The target is the bacterial large ribosomal subunit protein uL24.

Target sequence: MKIKKGDNVIVIAGKDRGKTGKVEKVFTKTDMVLVEGVNVITKHQKNRRSGSQGQVVKKAAPVHVSNVALSEGGKPVRVGYKQEGEKKARVSRKSGKTI

Starting binder sequence: GEEDVTYEDLERIARRLAAEGSPSEAELRRFVELLKRYFRLILADIEDPEDAFETFLGLASELFGKAGLDPSKSPLFQELRDEVEREREEAASQ

Here is the predicted structure of the unmutated complex.
Amino acid sequence: MKIKKGDNVIVIAGKDRGKTGKVEKVFTKTDMVLVEGVNVITKHQKNRRSGSQGQVVKKAAPVHVSNVALSEGGKPVRVGYKQEGEKKARVSRKSGKTI
Amino acid sequence: GEEDVTYEDLERIARRLAAEGSPSEAELRRFVELLKRYFRLILADIEDPEDAFETFLGLASELFGKAGLDPSKSPLFQELRDEVEREREEAASQ
């Protein structure tokens, strides 16, 4: 899986298309990622009293990696690699900058 | 049955169904069966069963769309939803 925790991604398909966010967690068995602000579900936390205005708890739910791409400046980018010493670094093929 | 179904498998099948234009009932039920197996992998990977359920429904709805099917008008999608909801409830009670 090319997406790592901490990456900035943009949703390229599905209901959240166009949204961007940081990857908070990766799920390797199903190739899913938890992206900040993406696939947000709203859960109502009941207050101590029924019928009062309850606290809305928003929680991101995972999405499949095929629905996201690495983001640079709010736009999807393709990943390249370049040699930095003994290691390869991911780079944006558009800008050449290290991701 | 322990060969894991992947999202890529499901997407490939969905695209084939859309390309055929008139998929058989057997093909559609196969697609739904593989979706159910994929839900079990999601349940194993995502800790909160309610999150797994919501994640899966979103994915399944998208895959139905890729297959040229309208989830809101498909009895097979409703069967799928009902079955995975039962599995979610069983997982939540453990």

Every structure and outcome here is a computer prediction of binding, and none is measured.

What happens when binder Glu50, in helix 3, changes to Asp?

The prediction is essentially unchanged, so the starting design remains the baseline. Glu50 forms a salt bridge with target Lys43, which the shorter Asp hardly reaches. This charge pair appears to contribute little.

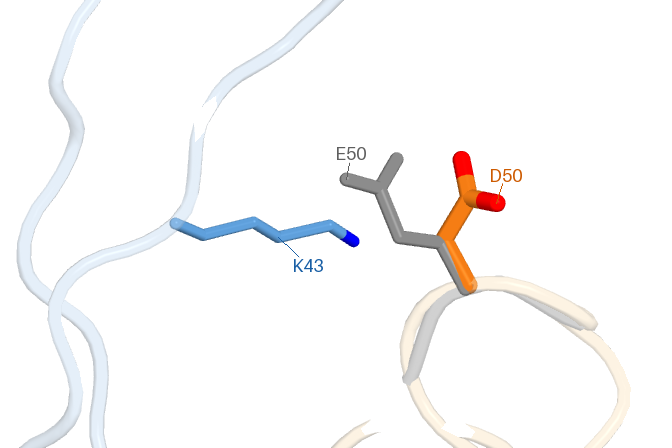
Glu50 to Asp beside target Lys43, with the old side chain in gray, the new one in orange and the target residue in blue. Dashes in these pictures mark polar contacts in a single prediction; a bond that most other predictions lack is treated as absent in the text.

How does Asp45 to Met, in helix 2, fare?

This candidate is predicted to bind far more weakly and is dropped. Asp45 rests against target Phe27, Lys29 and Thr30, hydrogen bonding to the backbone of the latter two and to the Thr30 side chain. With Met, the model cannot place the binder reliably, plausibly because the oxygens that anchor it to this target loop are gone.

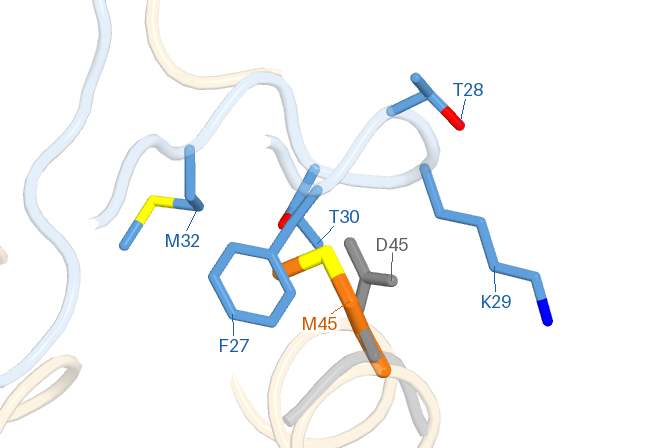
Asp45 to Met, overlaid on the baseline pose near target Phe27, Lys29 and Thr30.

Does Leu17 to Phe, in helix 1, make a difference?

The candidate performs about equally in silico, and Leu stays. Neither side chain makes lasting contact with the target, so the extra bulk probably has nothing to engage.

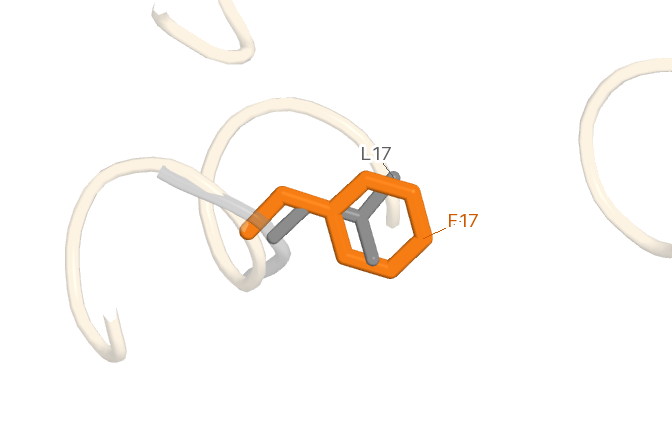
Leu17 to Phe, with no target residue near enough to show.

What does Asp51 to Ala do in helix 3?

It is expected to enhance affinity and enters the baseline. Asp51 forms salt bridges with target Lys43 and Lys59, whereas Ala sits against target Ala61. Elsewhere, binder Tyr38 gains contact with target Met32, and binder Ile42 with target Thr30 and Met32. A small, neutral side chain may let the binder settle into a fit worth more than the lost charge pairs.

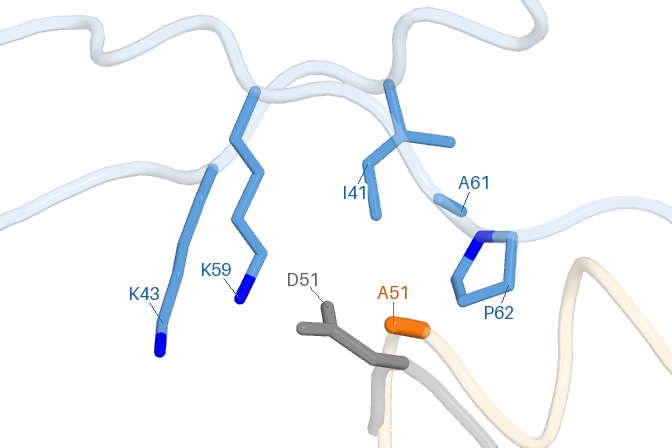
Asp51 to Ala among target Lys43, Lys59 and Ala61.

What about Ile46 to Thr, in the loop after helix 2?

Predicted binding holds steady, and the baseline keeps Ile. The smaller, more polar Thr still meets target Phe27 but loses target Pro62, a contact that seems dispensable here.

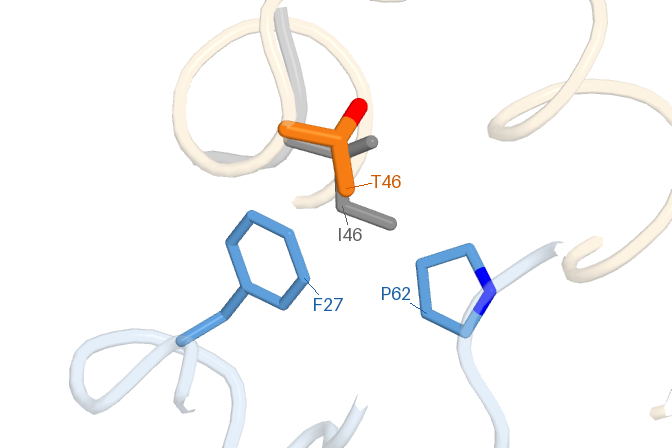
Ile46 to Thr beside target Phe27 and Pro62.

How does the binder respond to Thr55 to Gly, in helix 3?

The modelled interface improves, and Gly55 is carried forward. Thr lies against target Met32 and Pro62 and hydrogen bonds to the Pro62 backbone, while Gly only grazes that surface. Binder Ile46 now reaches target Met32, binder Glu62 meets target Ala13, and binder Tyr38 shifts its packing from target Met32 to Thr30. Glycine usually costs helix stability, but here it may make room for a closer fit.

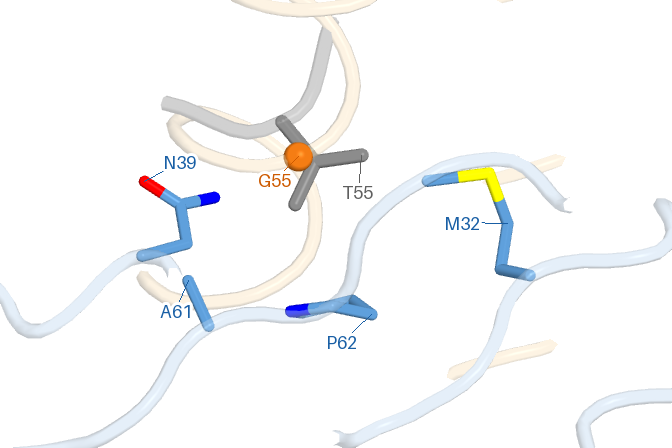
Thr55 to Gly facing target Met32, Asn39, Ala61 and Pro62.

What does Asp45 to Met do on this baseline?

It again comes out far behind in the prediction, so Asp stays. This time Met can be placed against target Lys29 and Thr30, but it makes none of Asp's hydrogen bonds and loses target Phe27. Nonpolar contact alone seems a poor substitute at this loop.

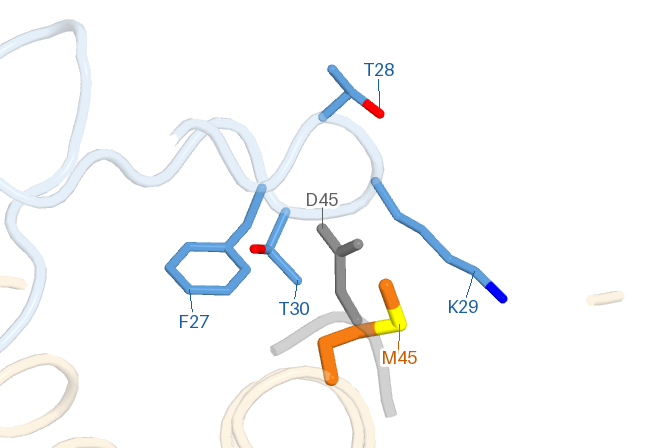
Asp45 to Met beside target Phe27, Thr28, Lys29 and Thr30.

How do Tyr7 to Ser, Asp45 to Asn and Glu50 to Ala work together?

The combination underperforms in silico and is set aside. In helix 1, Ser7 hydrogen bonds to target His64 but loses Tyr's contacts with target Ser66. Asn45 keeps a hydrogen bond to target Thr30 without those to the loop backbone, and Ala50 loses target Lys43. A neutral amide may suit the loop less than a carboxylate does, although the effects cannot be separated.

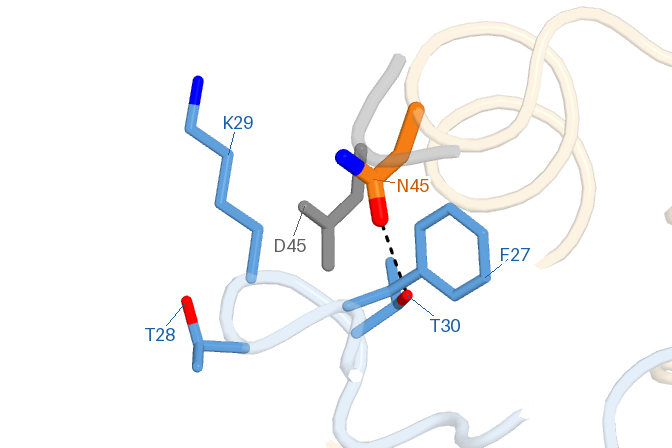
Asp45 to Asn near target Phe27, Lys29 and Thr30.

What comes of Gly58 to His, in helix 3?

The prediction stays level, and the replacement is not adopted. Gly has no consistent partner, while His reaches target Lys15, Asn39 and Val63. However, binder Glu62 loses its hold on target Ala13 and Gly14, which may cancel the gain.

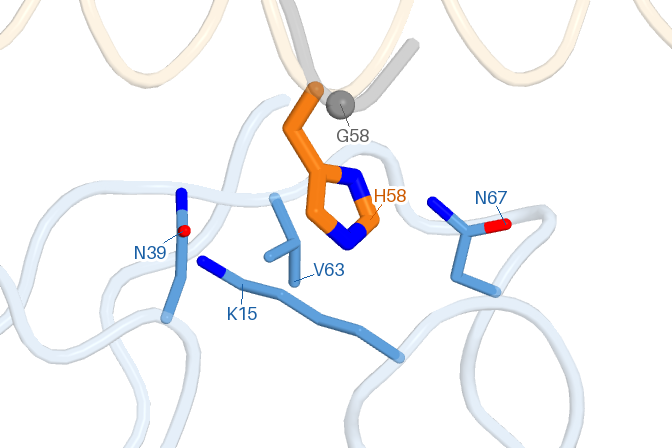
Gly58 to His among target Lys15, Asn39, Val63 and Asn67.

Does Glu54 to Gln, also in helix 3, shift the prediction?

Expected affinity is about the same, and Glu remains. Both side chains lean on target Ile41, suggesting that their similar shape matters more here than charge.

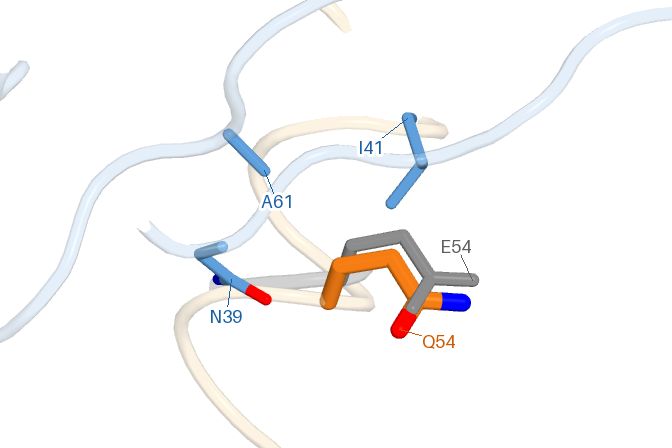
Glu54 to Gln near target Asn39, Ile41 and Ala61.

What follows from combining Asp45 to Glu, Gly58 to His and Glu62 to Ile?

This candidate is predicted to bind more tightly, and all three replacements join the baseline. The longer Glu45 keeps the carboxylate's hydrogen bonds and adds one to the backbone of target Thr28. His58 again meets target Lys15, Asn39 and Val63. Further along helix 3, Ile62 gives up Glu's hydrogen bond to target Gly14 and nestles against target Ala13, Gly14 and Asn67.

New hydrogen bonds also link binder Tyr38 to target His64, and binder Glu54 to target Asn39. Since His58 alone makes little difference, the gain probably involves one or both of the other replacements, but neither is isolated.

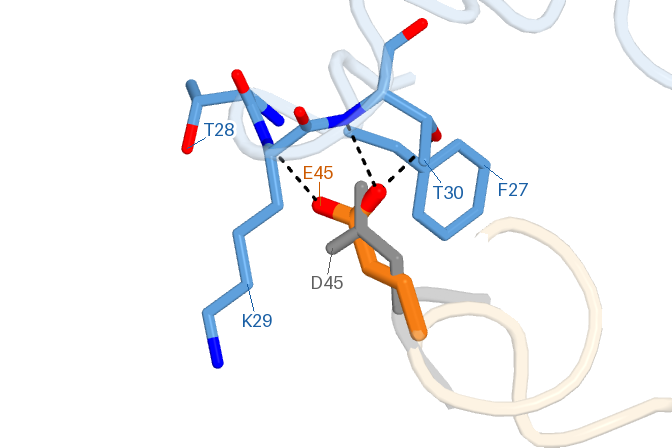
Asp45 to Glu alongside target Phe27, Thr28, Lys29 and Thr30.

Where do Leu41 to Ala, Glu45 to Ile and Ile46 to Leu lead?

Together they are expected to reduce affinity, and none is kept. Ala41 loses a glancing contact with target Thr30. Ile45 touches target Lys29 and Thr30 without hydrogen bonding, and Leu46 retains target Phe27 but loses Met32 and Pro62. The missing carboxylate is a likely contributor, though the thinner packing could also matter.

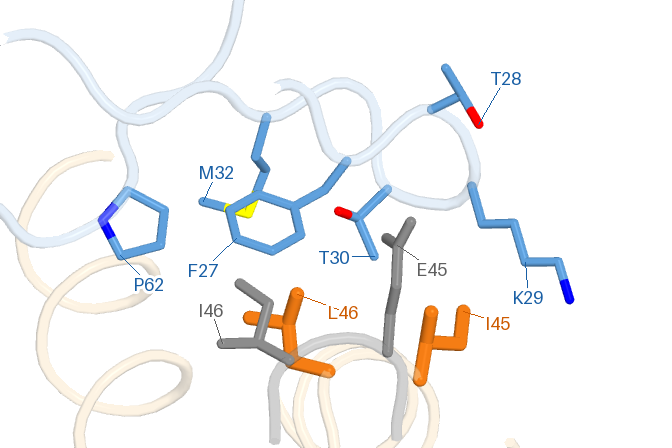
Glu45 to Ile and Ile46 to Leu near target Phe27, Lys29, Thr30, Met32 and Pro62.

How does Ile62 to Met compare?

The modelled interface deteriorates, so Ile stays. Met still covers target Ala13 and Gly14 but misses Asn67, and binder Leu59 loses target Met32. Contacts gained elsewhere do not appear to compensate. Compact, branched Ile may fit these target loops better than flexible Met.

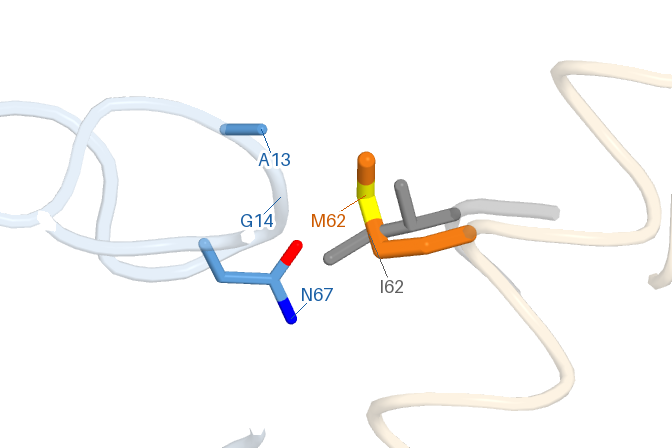
Ile62 to Met beside target Ala13, Gly14 and Asn67.

What is the effect of Leu41 to Gln, in helix 2?

The candidate roughly ties in the prediction, leaving the baseline as it is. Either side chain merely brushes target Thr30, which probably explains why a polar residue is tolerated.

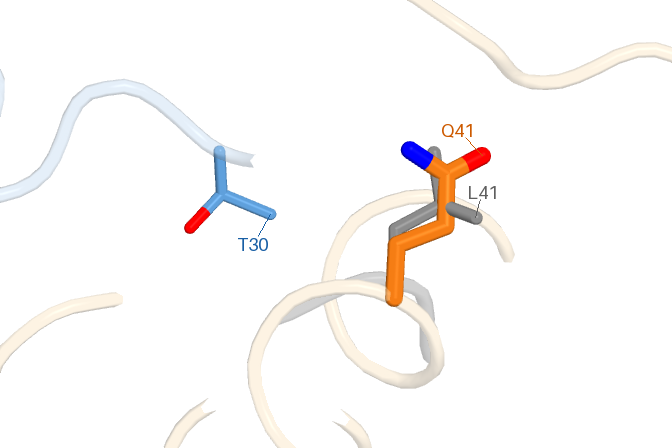
Leu41 to Gln near target Thr30.

What happens with Tyr7 to Leu, Glu54 to Leu and Leu59 to Ala?

Predicted binding is much weaker, and the candidate is discarded. In the baseline, Tyr7 engages target His64, Ser66 and Asn67, Glu54 meets target Asn39 and Ile41, and Leu59 lies against target Met32 and His64. The candidate has no dependable bound arrangement, so its contacts cannot explain the result. Removing the aromatic ring and shrinking Leu59 may strip support from around target His64.

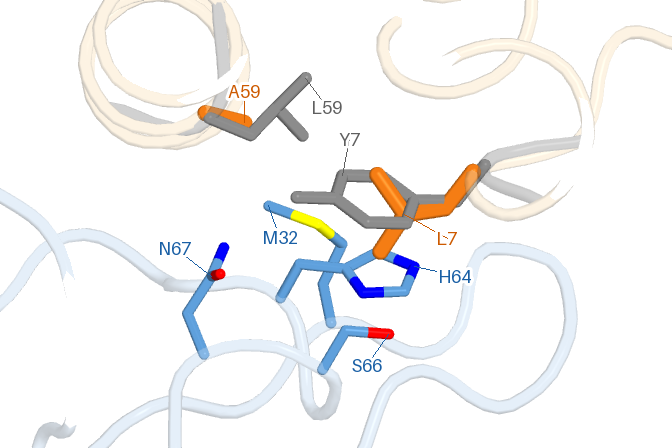
Tyr7 to Leu and Leu59 to Ala, overlaid on the baseline pose near target Met32, His64, Ser66 and Asn67.

How does Glu54 to Tyr perform?

It matches the baseline in silico and is not retained. Tyr preserves both the backbone hydrogen bond to target Asn39 and the contact with target Ile41, and its ring finds no new partner.

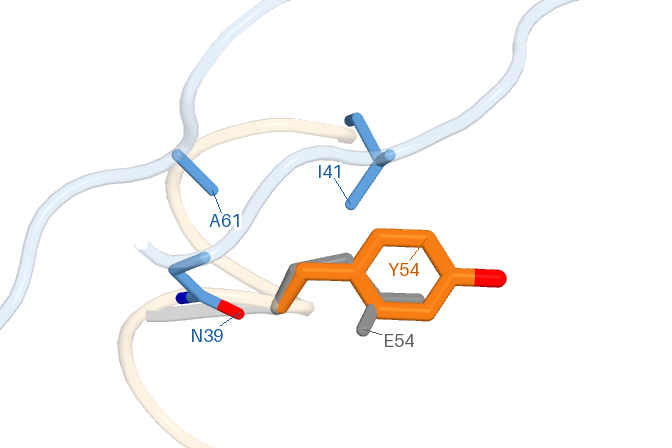
Glu54 to Tyr beside target Asn39, Ile41 and Ala61.

And Tyr38 to Phe, in helix 2?

Predicted affinity scarcely moves, and Tyr is kept. Lacking the hydroxyl, Phe loses the hydrogen bonds to target His64 and the Thr30 backbone, and rests against Thr30 instead. The ring's packing may be enough to replace them.

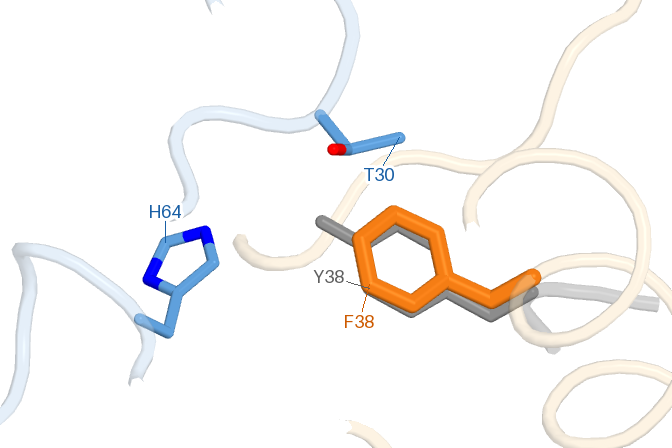
Tyr38 to Phe near target Thr30 and His64.

What do Tyr38 to Trp, Ala51 to Leu and Gly55 to Glu produce?

The candidate falls far behind in the prediction and is rejected. Trp38 loses Tyr's hydrogen bonds. Leu51 contacts target Ile41, Lys59, Ala61 and Pro62, while Glu55 meets target Met32 and Pro62 and hydrogen bonds to Asn39. Elsewhere, binder Ile46 loses target Met32, and binder Glu8 approaches the like-charged target Asp31. Bulk at 51 and 55 may push the binder out of position despite adding contacts, though no single replacement can be blamed.

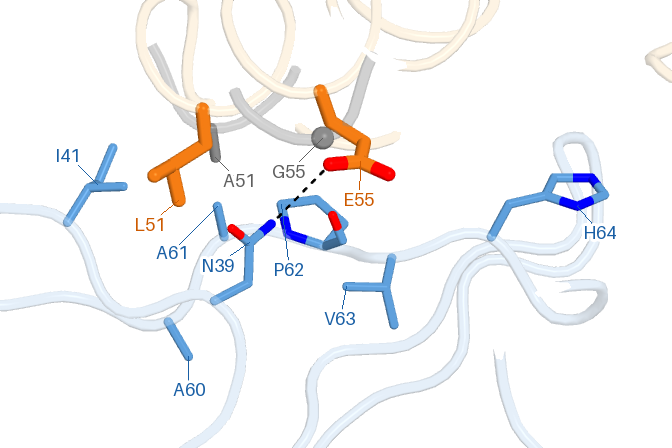
Gly55 to Glu and Ala51 to Leu facing target Asn39, Ile41, Ala61 and Pro62.

Which design is best overall?

The design combining Asp45 to Glu, Asp51 to Ala, Thr55 to Gly, Gly58 to His and Glu62 to Ile far outperforms the start in silico, with a confidently modelled interface.

Final binder sequence: GEEDVTYEDLERIARRLAAEGSPSEAELRRFVELLKRYFRLILAEIEDPEAAFEGFLHLASILFGKAGLDPSKSPLFQELRDEVEREREEAASQ

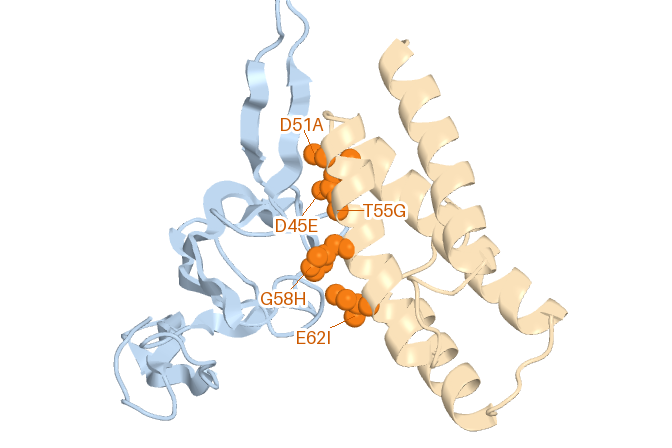
The final complex, with the target in pale blue, the binder in pale orange and side chains that differ from the start as orange spheres.

What does this target want from a binder?

The predictions favor a carboxylate at binder position 45, Asp or Glu, hydrogen bonding to the target loop around Lys29 and Thr30. They favor very small residues at 51 and 55, opposite target Ala61 and Pro62, and Ile over Met at 62. Binder Ile42, Ile46 and Leu59 supply nonpolar packing around target Met32, while binder Tyr7 and His58 extend the interface, although their individual value is less certain. Binder positions 17, 38, 41, 46, 50 and 54 tolerate the single replacements tried.

The predictions argue against a hydrophobic residue at 45 and, less directly, against bulk at 51 and 55 or trimming Tyr7 and Leu59 together. Against this target, a close fit appears to count for more than extra salt bridges.